# Side-chain swaps in an antibody Fv against a glutathione S-transferase family protein

Target, a glutathione S-transferase family protein from Alphaproteobacteria: MAADIRLIAVPTSPFAARVKIQAYEKGLDLEITDPPGGFGSEQLYALNPFGKIPILMIGDQALVESSAIQEYLEDIHPTPSLRGRDALETARIRAFIRAVDLYLFPLLFTLRGMGASADASARAAVIKDLKQVVARLAELCGDKGYVCGEQLSLADCALAPAYFYTKLFLTAQGAQNPFADHKVFCDWWEKAGGEKSVMRGFDELREAVARKA

Starting Fv: VH: DVQLQESGPSLVKPSQTLSLTCSVTGDTSKAKALSWIRKFPGNRLEYMGFVLTDTDKFYNPSLKSRISITRDTSKNQYYLDLNSVTTEDTATYYCANYMQVYWGQGTLVTVSA VL: DIVLTQSPATLSVTPGNSVSLSCRASQSSKIVIHWYQQKSHESPRLLIKYDDILQSGIPSRFSGSGSGTDFTLSINSVETEDFGMYFCQQRGLDPFTFGGGTKLEIK

The two are predicted to dock like this:
């Protein structure tokens, strides 16, 4: 029997969303529960010393970090695989996820944190940097409608919520969706973005953002 | 528990603007992303569009020059404006949340001279 | 626009029997089917989302299946409360479109 597992998450979390999309693709009915005691609580810090979500509960054990959670889910539910066809393709999948997390999300969080009173010049500089990161990610993205290879992978699961929030935050500022400037991401939107699991992930993020607004 | 309710005129003359309001009560968080759907005589359903945020909206291309969907989040009200109506716009108009789990009861609007 | 063809237009069934309702899409890519029930004098009710996921609160006698262009709503052991109209909707391509409906009625 597989371990009794559940995901501690909130509906707006892009890192929870990548795990949810993976679960949908695998046909897993992953139980989702709220952070115990809320953000900043002693109960949450007892599960993750950094106080962040998502957290995968495996019985009483907590596994932190969305990429590690995803690798664990691949190991215990290997079919369908969201890894590459070989070691190199799998490594490229993981490298893309790292690039999104290291270079794109920090700028998205900076832009989110600026608020309406932030200096317009500072906001424009962050948006410029975001566009540059998207261009560099386009150089890593495959040309067959998926980030890597010809089928949905963990990299597509990571890109989907990043794509969603990049588009949302930039269009709210009157800027264009920077992914639309790159053919590989237009093709990605048409193909990987058309996968049932990804479409569900987008719908859930849209609804979550609307509820929070 | 959330309730959605459409309101507006039941009769509109051709060439006028059809204006409807969807009022959301109860747990309003469940319907902040809102769609309009209409049902023609003969049971044909048409998805008209949605509003999620001020910048995230969709209008059915068949209606795009005539339709506007807006919101007032302070009142939990959502608005449909359909310009230049004809008798072919006679239908029952529904509001529903984006995922179409919660629906209003519908309001029949007749367009006739 | 994506055309959804529902068949049959009317399906007569004795309570207790099982039925299948068909929805065929005009193309196979980017198609996700949701299913709705609409009884007389009621608003539509979501039954199935994303082809085969049962909506919360819907009885387990309802199920969805299919892929590509051919999708099916199944009702095991029809109950008297199940009679009414059934619509499929695609939500994969703009604009979202509905099928013409199947009326489920008592035989």
């Amino acid at each position: 029997m597989a371990a009794d597992i559940r995901l501690i998450a909130v509906p707006t979390s892009p890192f929870a969303a990548r795990v949810k999309i993976q679960a949908y693709e695998k046909g897993l009915d992953l139980e989702i529960t709220d952070p115990p005691g809320g953000f900043g609580s002693e109960q949450l810090y007892a599960l993750n010393p950094f106080g962040k979500i998502p957290i995968l509960m495996i019985g009483d054990q907590a596994l932190v970090e969305s990429s590690a959670i995803q690798e664990y889910l691949e190991d215990i539910h290997p079919t369908p695989s969201l890894r590459g066809r070989d070691a190199l393709e799998t490594a490229r999948i993981r490298a893309f996820i790292r690039a999104v997390d290291l270079y794109l999300f920090p700028l998205l969080f900076t832009l989110r944190g600026m608020g309406a009173s932030a200096d317009a010049s500072a906001r424009a500089a962050v948006i410029k940097d975001l566009k540059q990161v998207v261009a560099r990610l386009a150089e890593l993205c495959g040309d067959k409608g998926y980030v890597c290879g010809e089928q949905l992978s963990l990299a597509d699961c990571a890109l989907a919520p990043a794509y969603f929030y990049t588009k949302l935050f930039l269009t709210a500022q009157g800027a264009q969706n920077p992914f639309a400037d790159h053919k590989v991401f237009c093709d990605w939107w048409e193909k990987a973005g058309g996968e049932k699991s990804v479409m569900r992930g987008f719908d859930e993020l849209r609804e979550a953002v609307a509820r929070k607004a | 528990d959330v309730q959605l309710q459409e309101s507006g005129p039941s009769l509109v003359k051709p060439s006028q603007t059809l204006s409807l309001t969807c009022s959301v009560t109860g747990d309003t968080s469940k319907a902040k992303a809102l769609s309009w759907i209409r049902k023609f005589p003969g049971n044909r359903l048409e998805y008209m569009g949605f509003v999620l945020t001020d910048t995230d909206k969709f209008y059915n291309p068949s209606l795009k020059s005539r339709i506007s969907i807006t919101r007032d989040t302070s009142k939990n009200q959502y608005y449909l404006d359909l310009n230049s109506v004809t008798t072919e716009d006679t239908a029952t108009y529904y509001c529903a949340n984006y995922m179409q789990v919660y629906w209003g009861q519908g309001t029949l609007v007749t367009v006739s001279a | 626009d994506i055309v959804l063809t529902q068949s049959p237009a009317t399906l007569s069934v004795t309570p207790g029997n099982s039925v299948s309702l068909s929805c065929r899409a005009s193309q196979s890519s980017k198609i996700v089917i949701h299913w709705y029930q609409q009884k007389s004098h009621e608003s539509p009710r979501l039954l199935i989302k994303y082809d085969d996921i049962l909506q919360s609160g819907i009885p387990s006698r309802f199920s969805g299946s299919g892929s590509g262009t051919d999708f099916t709503l199944s009702i095991n052991s029809v109950e008297t409360e199940d009679f009414g109209m059934y619509f499929c909707q695609q939500r994969g391509l703009d604009p979202f479109t509905f099928g013409g409906g199947t009326k489920l009625e008592i035989k």

The site was a largely helical surface spanning Phe164 to Ala172 and Trp189 to Ala213, where charged and hydrophobic side chains mingle. Heavy- and light-chain residues are prefixed H: and L:, target residues have no prefix, and numbering is sequential along each chain. All structures and binding outcomes were computed, not measured. Each variant was compared with the best so far, called the working design.

## 1. L:Y50L

L:Y50L, in CDR-L2, was predicted to impair binding severely. The tyrosine had lain against Lys196 and Arg200 and hydrogen-bonded to Asp203. Leucine offers neither ring nor hydroxyl, which may explain why the variant could not be placed reliably on the target.

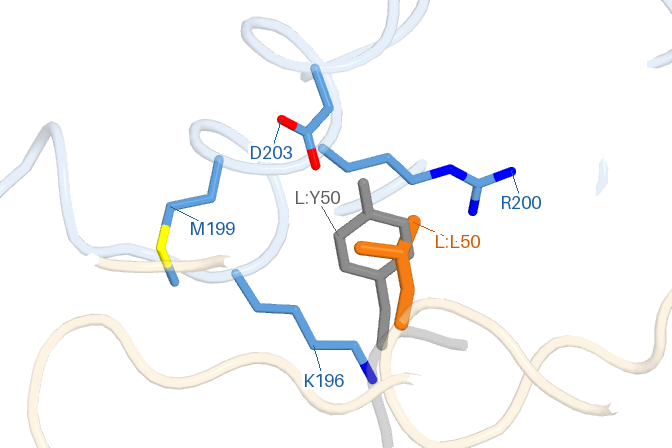
L:Y50L with Lys196, Arg200 and Asp203, showing the old side chain in gray, the new in orange and target residues in blue. In every panel, a dashed line is a polar contact in that particular model; a bond that most other predictions lack is treated as absent in the text.

## 2. H:L52K

With H:L52K in CDR-H2, predicted affinity decreased sharply. The leucine had rested against Arg206, so lysine plausibly brought two positive charges together, although no dependable pose emerged to confirm this.

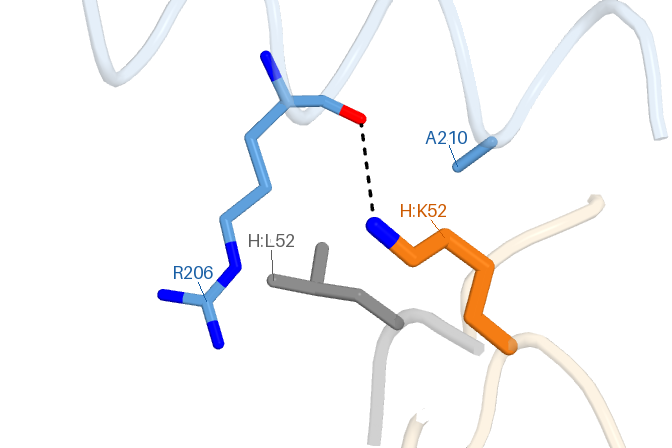
H:L52K with Arg206 and Ala210.

## 3. L:K30L

The predicted effect of L:K30L, in CDR-L1, was strongly negative. The lysine had contacted Gly194 and formed a salt bridge with Glu190. Leucine cannot make that charge pair, and the modelled binding arrangement became uncertain.

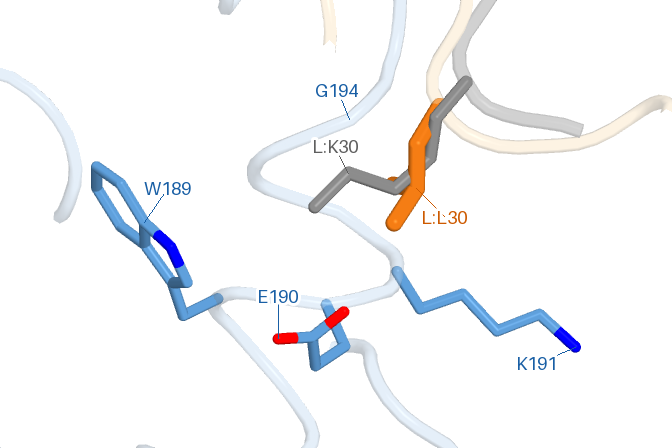
L:K30L with Trp189, Glu190 and Gly194.

## 4. H:L52E

H:L52E was predicted to be highly damaging. Glutamate formed a salt bridge with Arg206, and H:Ser29 and H:Lys30 gained packing against Arg211. However, H:Tyr98 lost its hydrogen bond and packing with Asp203, contacting Arg206 instead. Since both charges had failed, position 52 appeared to suit a nonpolar side chain.

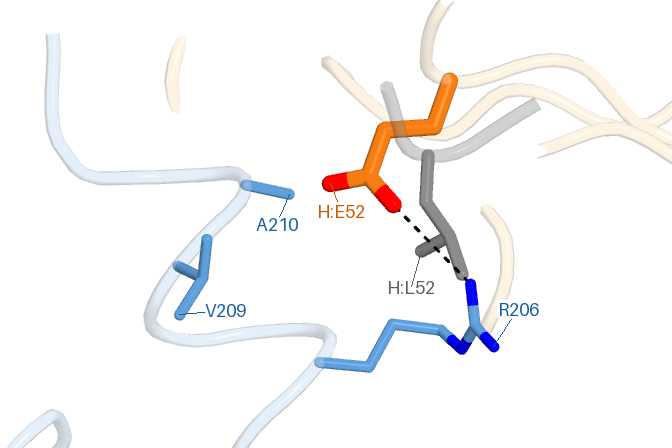
H:L52E with Arg206, Val209 and Ala210.

## 5. H:D56E

Predicted affinity increased with H:D56E in CDR-H2, and this variant became the working design. The aspartate's salt bridge to Arg206 disappeared, and the longer glutamate only grazed Leu168. H:Tyr98 gained packing against Arg206, which may have contributed, but the contacts gave no clear explanation.

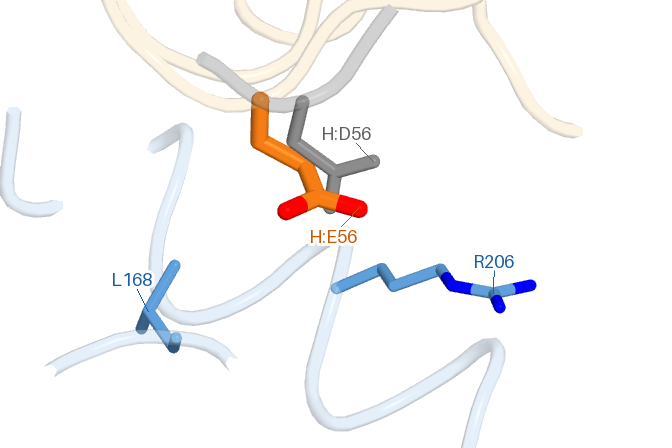
H:D56E with Leu168 and Arg206.

## 6. L:K30F

L:K30F gave lower predicted affinity. In the working design, the lysine touched Glu190 and Gly194 and hydrogen-bonded to the Trp189 backbone. Phenylalanine preserved the packing but lost the hydrogen bond. Together with the leucine result, this suggested that the lysine's charged, hydrogen-bonding tip mattered.

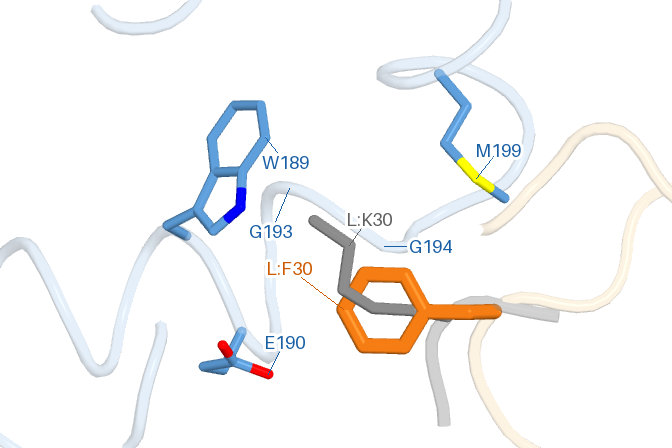
L:K30F with Trp189, Glu190 and Gly194.

## 7. H:L52V

H:L52V was predicted to improve binding and was carried forward alongside H:D56E. Valine kept the leucine's contact with Arg206 and added one with Ala210, while H:Glu56 formed a salt bridge to Arg206. A smaller nonpolar side chain probably let the loop sit more snugly against this helix.

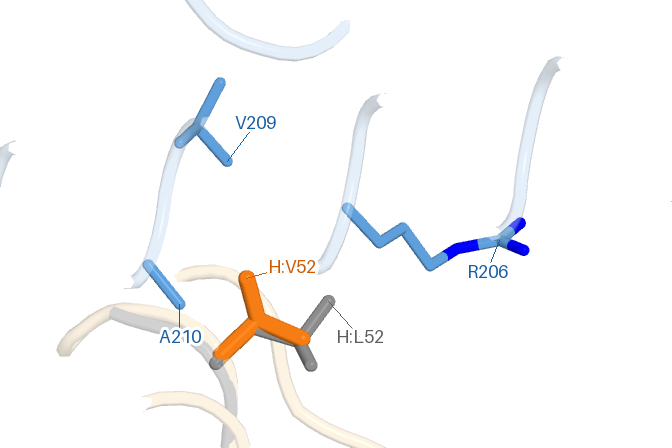
H:L52V with Arg206, Val209 and Ala210.

## 8. H:S29T

H:S29T, in CDR-H1, left predicted affinity essentially unchanged and was not kept. A backbone hydrogen bond to Arg211 gave way to packing against the same residue, apparently an even trade.

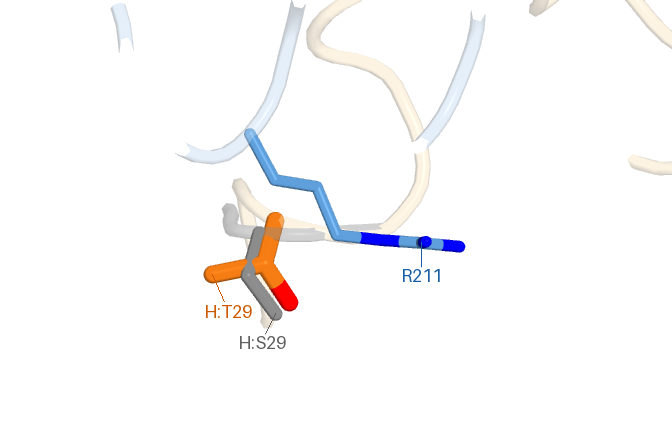
H:S29T with Arg211.

## 9. L:D51V

L:D51V, in CDR-L2, was predicted to be tolerated, with no clear gain, so aspartate stayed. Valine gave up the salt bridge to Lys196 and made no lasting target contact, and L:Tyr50 also lost touch with Lys196. These interactions seemed to add little, as is common for surface charge pairs that compete with water.

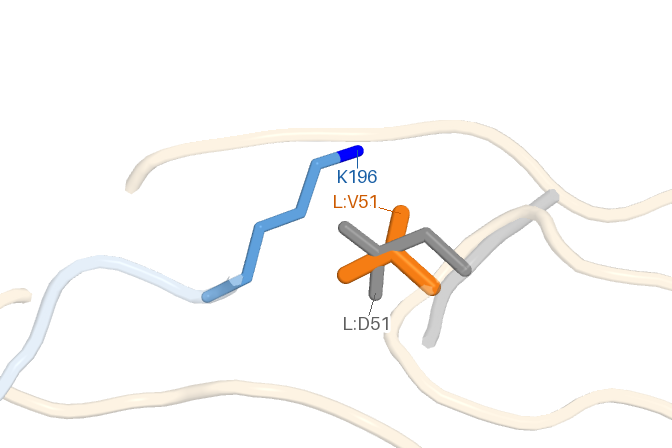
L:D51V with Lys196.

## 10. H:M99N

Predicted affinity was much lower with H:M99N in CDR-H3. Methionine had packed against Asp203 and Glu207, whereas the shorter, polar asparagine only brushed Glu207. L:Arg91 gained a salt bridge to Asp203, but H:Ser29 lost its hydrogen bond to Arg211 and L:Tyr50 its contact with Lys196. The long nonpolar chain had probably helped seat the Fv, even on an acidic patch.

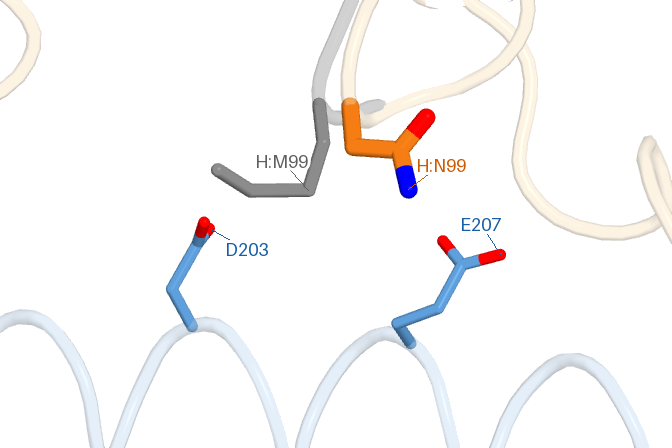
H:M99N with Asp203 and Glu207.

## 11. L:P95H

L:P95H, in CDR-L3, was predicted to be advantageous and joined the working design. Neither proline nor histidine made sustained contact with the target. Elsewhere, H:Thr55 gained packing against Thr171, and H:Glu56 a salt bridge to Lys167. L:Lys30 left Glu190 and Gly194 to pair with Glu195, and H:Ser29 lost its hydrogen bond to Arg211. Removing the proline's backbone constraint may have altered the loop and shifted the Fv on the site.

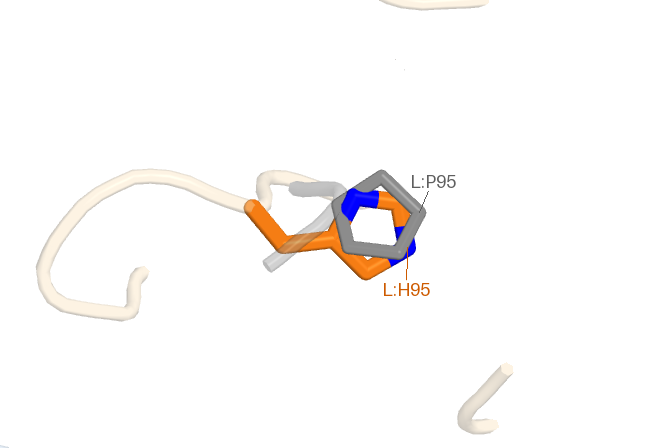
L:P95H, with the previous binder overlaid on the new pose and no target residue near enough to draw.

## 12. L:L93I

The predicted effect of L:L93I, in CDR-L3, was neutral, and leucine was retained. Isoleucine kept the packing against Trp189, Gly193 and Phe202 and the backbone hydrogen bond to Arg206, losing only Met199. This hydrophobic patch appeared to accept either branching pattern.

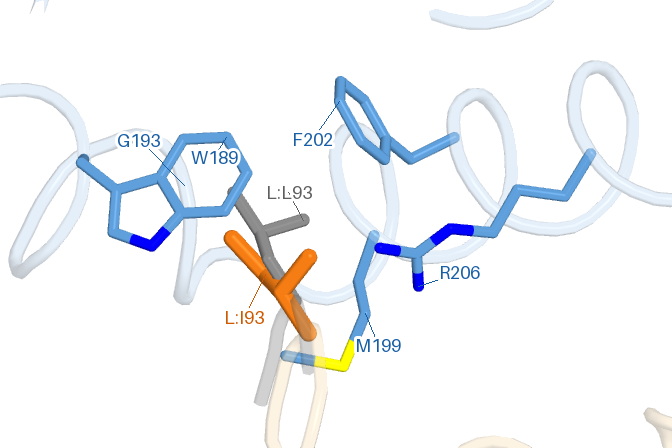
L:L93I with Trp189, Gly193, Met199, Phe202 and Arg206.

## 13. H:E56V

H:E56V made no appreciable difference to predicted affinity and was not adopted. Glutamate had formed salt bridges with Lys167 and Arg206 and packed against Leu168, while valine made only glancing contact with Leu168. The negative charge therefore seemed dispensable, consistent with the earlier gain when the aspartate's salt bridge was lost.

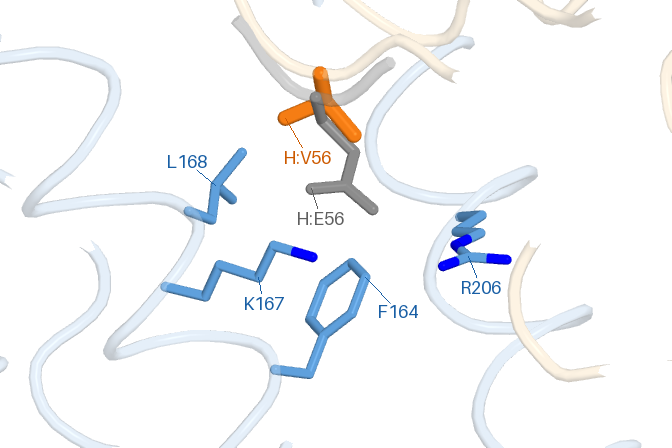
H:E56V with Lys167, Leu168 and Arg206.

## 14. H:Y98D

With H:Y98D in CDR-H3, predicted affinity decreased steeply. Tyrosine had packed against and hydrogen-bonded to both Asp203 and Arg206. Aspartate paired with Arg206 but put a negative charge beside Asp203, and L:Arg91 came close to the like-charged Arg206. H:Ser29 regained its bond to Arg211, but H:Glu56 lost both salt bridges and H:Thr55 left Thr171. A neutral, polar ring seemed better suited to spanning opposite charges.

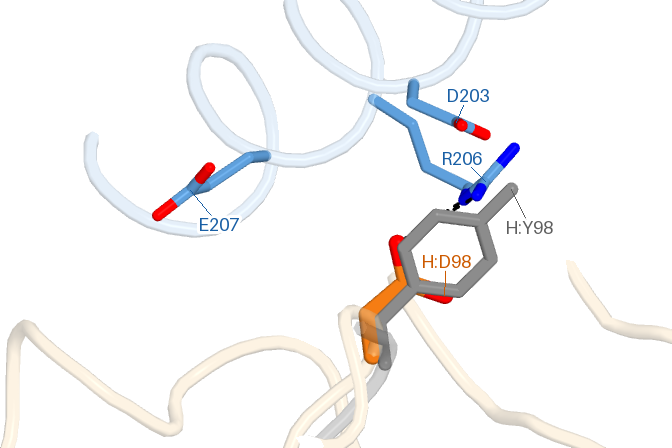
H:Y98D with Asp203, Arg206 and Glu207.

## Final design and site preferences

The best design carried H:L52V + H:D56E + L:P95H. Its predicted binding was far better than that of the starting Fv, and its interface was modelled with confidence.

Final Fv: VH: DVQLQESGPSLVKPSQTLSLTCSVTGDTSKAKALSWIRKFPGNRLEYMGFVVTDTEKFYNPSLKSRISITRDTSKNQYYLDLNSVTTEDTATYYCANYMQVYWGQGTLVTVSA VL: DIVLTQSPATLSVTPGNSVSLSCRASQSSKIVIHWYQQKSHESPRLLIKYDDILQSGIPSRFSGSGSGTDFTLSINSVETEDFGMYFCQQRGLDHFTFGGGTKLEIK

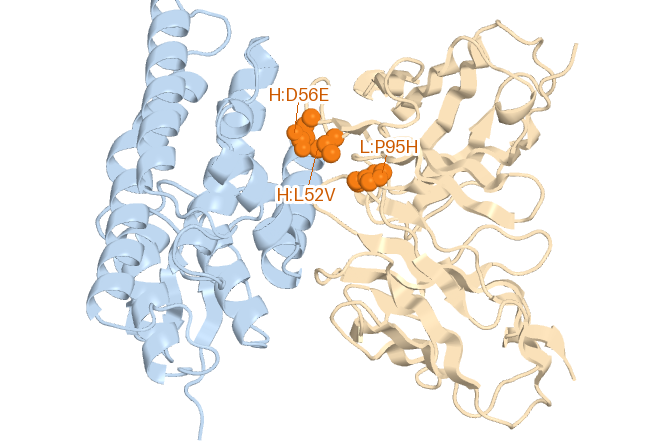
The final complex, with the target in pale blue, the Fv in pale orange and side chains that differ from the start as orange spheres.

The predictions favored an interface centered on Asp203 and Arg206, with tyrosine at L:50 and H:98 supplying both packing and hydrogen bonds. They favored long, nonpolar methionine at H:99 against Asp203 and Glu207, and compact valine at H:52 against Arg206 and Ala210. Lysine was preferred at L:30 near the acidic residues, and either leucine or isoleucine at L:93 on the Trp189 and Phe202 patch. Histidine outperformed proline at L:95, apparently indirectly, while H:29, L:51 and H:56 allowed some latitude.

The predictions argued against either charge at H:52, hydrophobic replacements at L:30, and smaller substitutes for the two tyrosines or the methionine. Salt bridges alone were a poor guide: two could be removed from H:56 at little predicted cost, while new ones to Arg206 from H:52 or H:98 accompanied large predicted losses.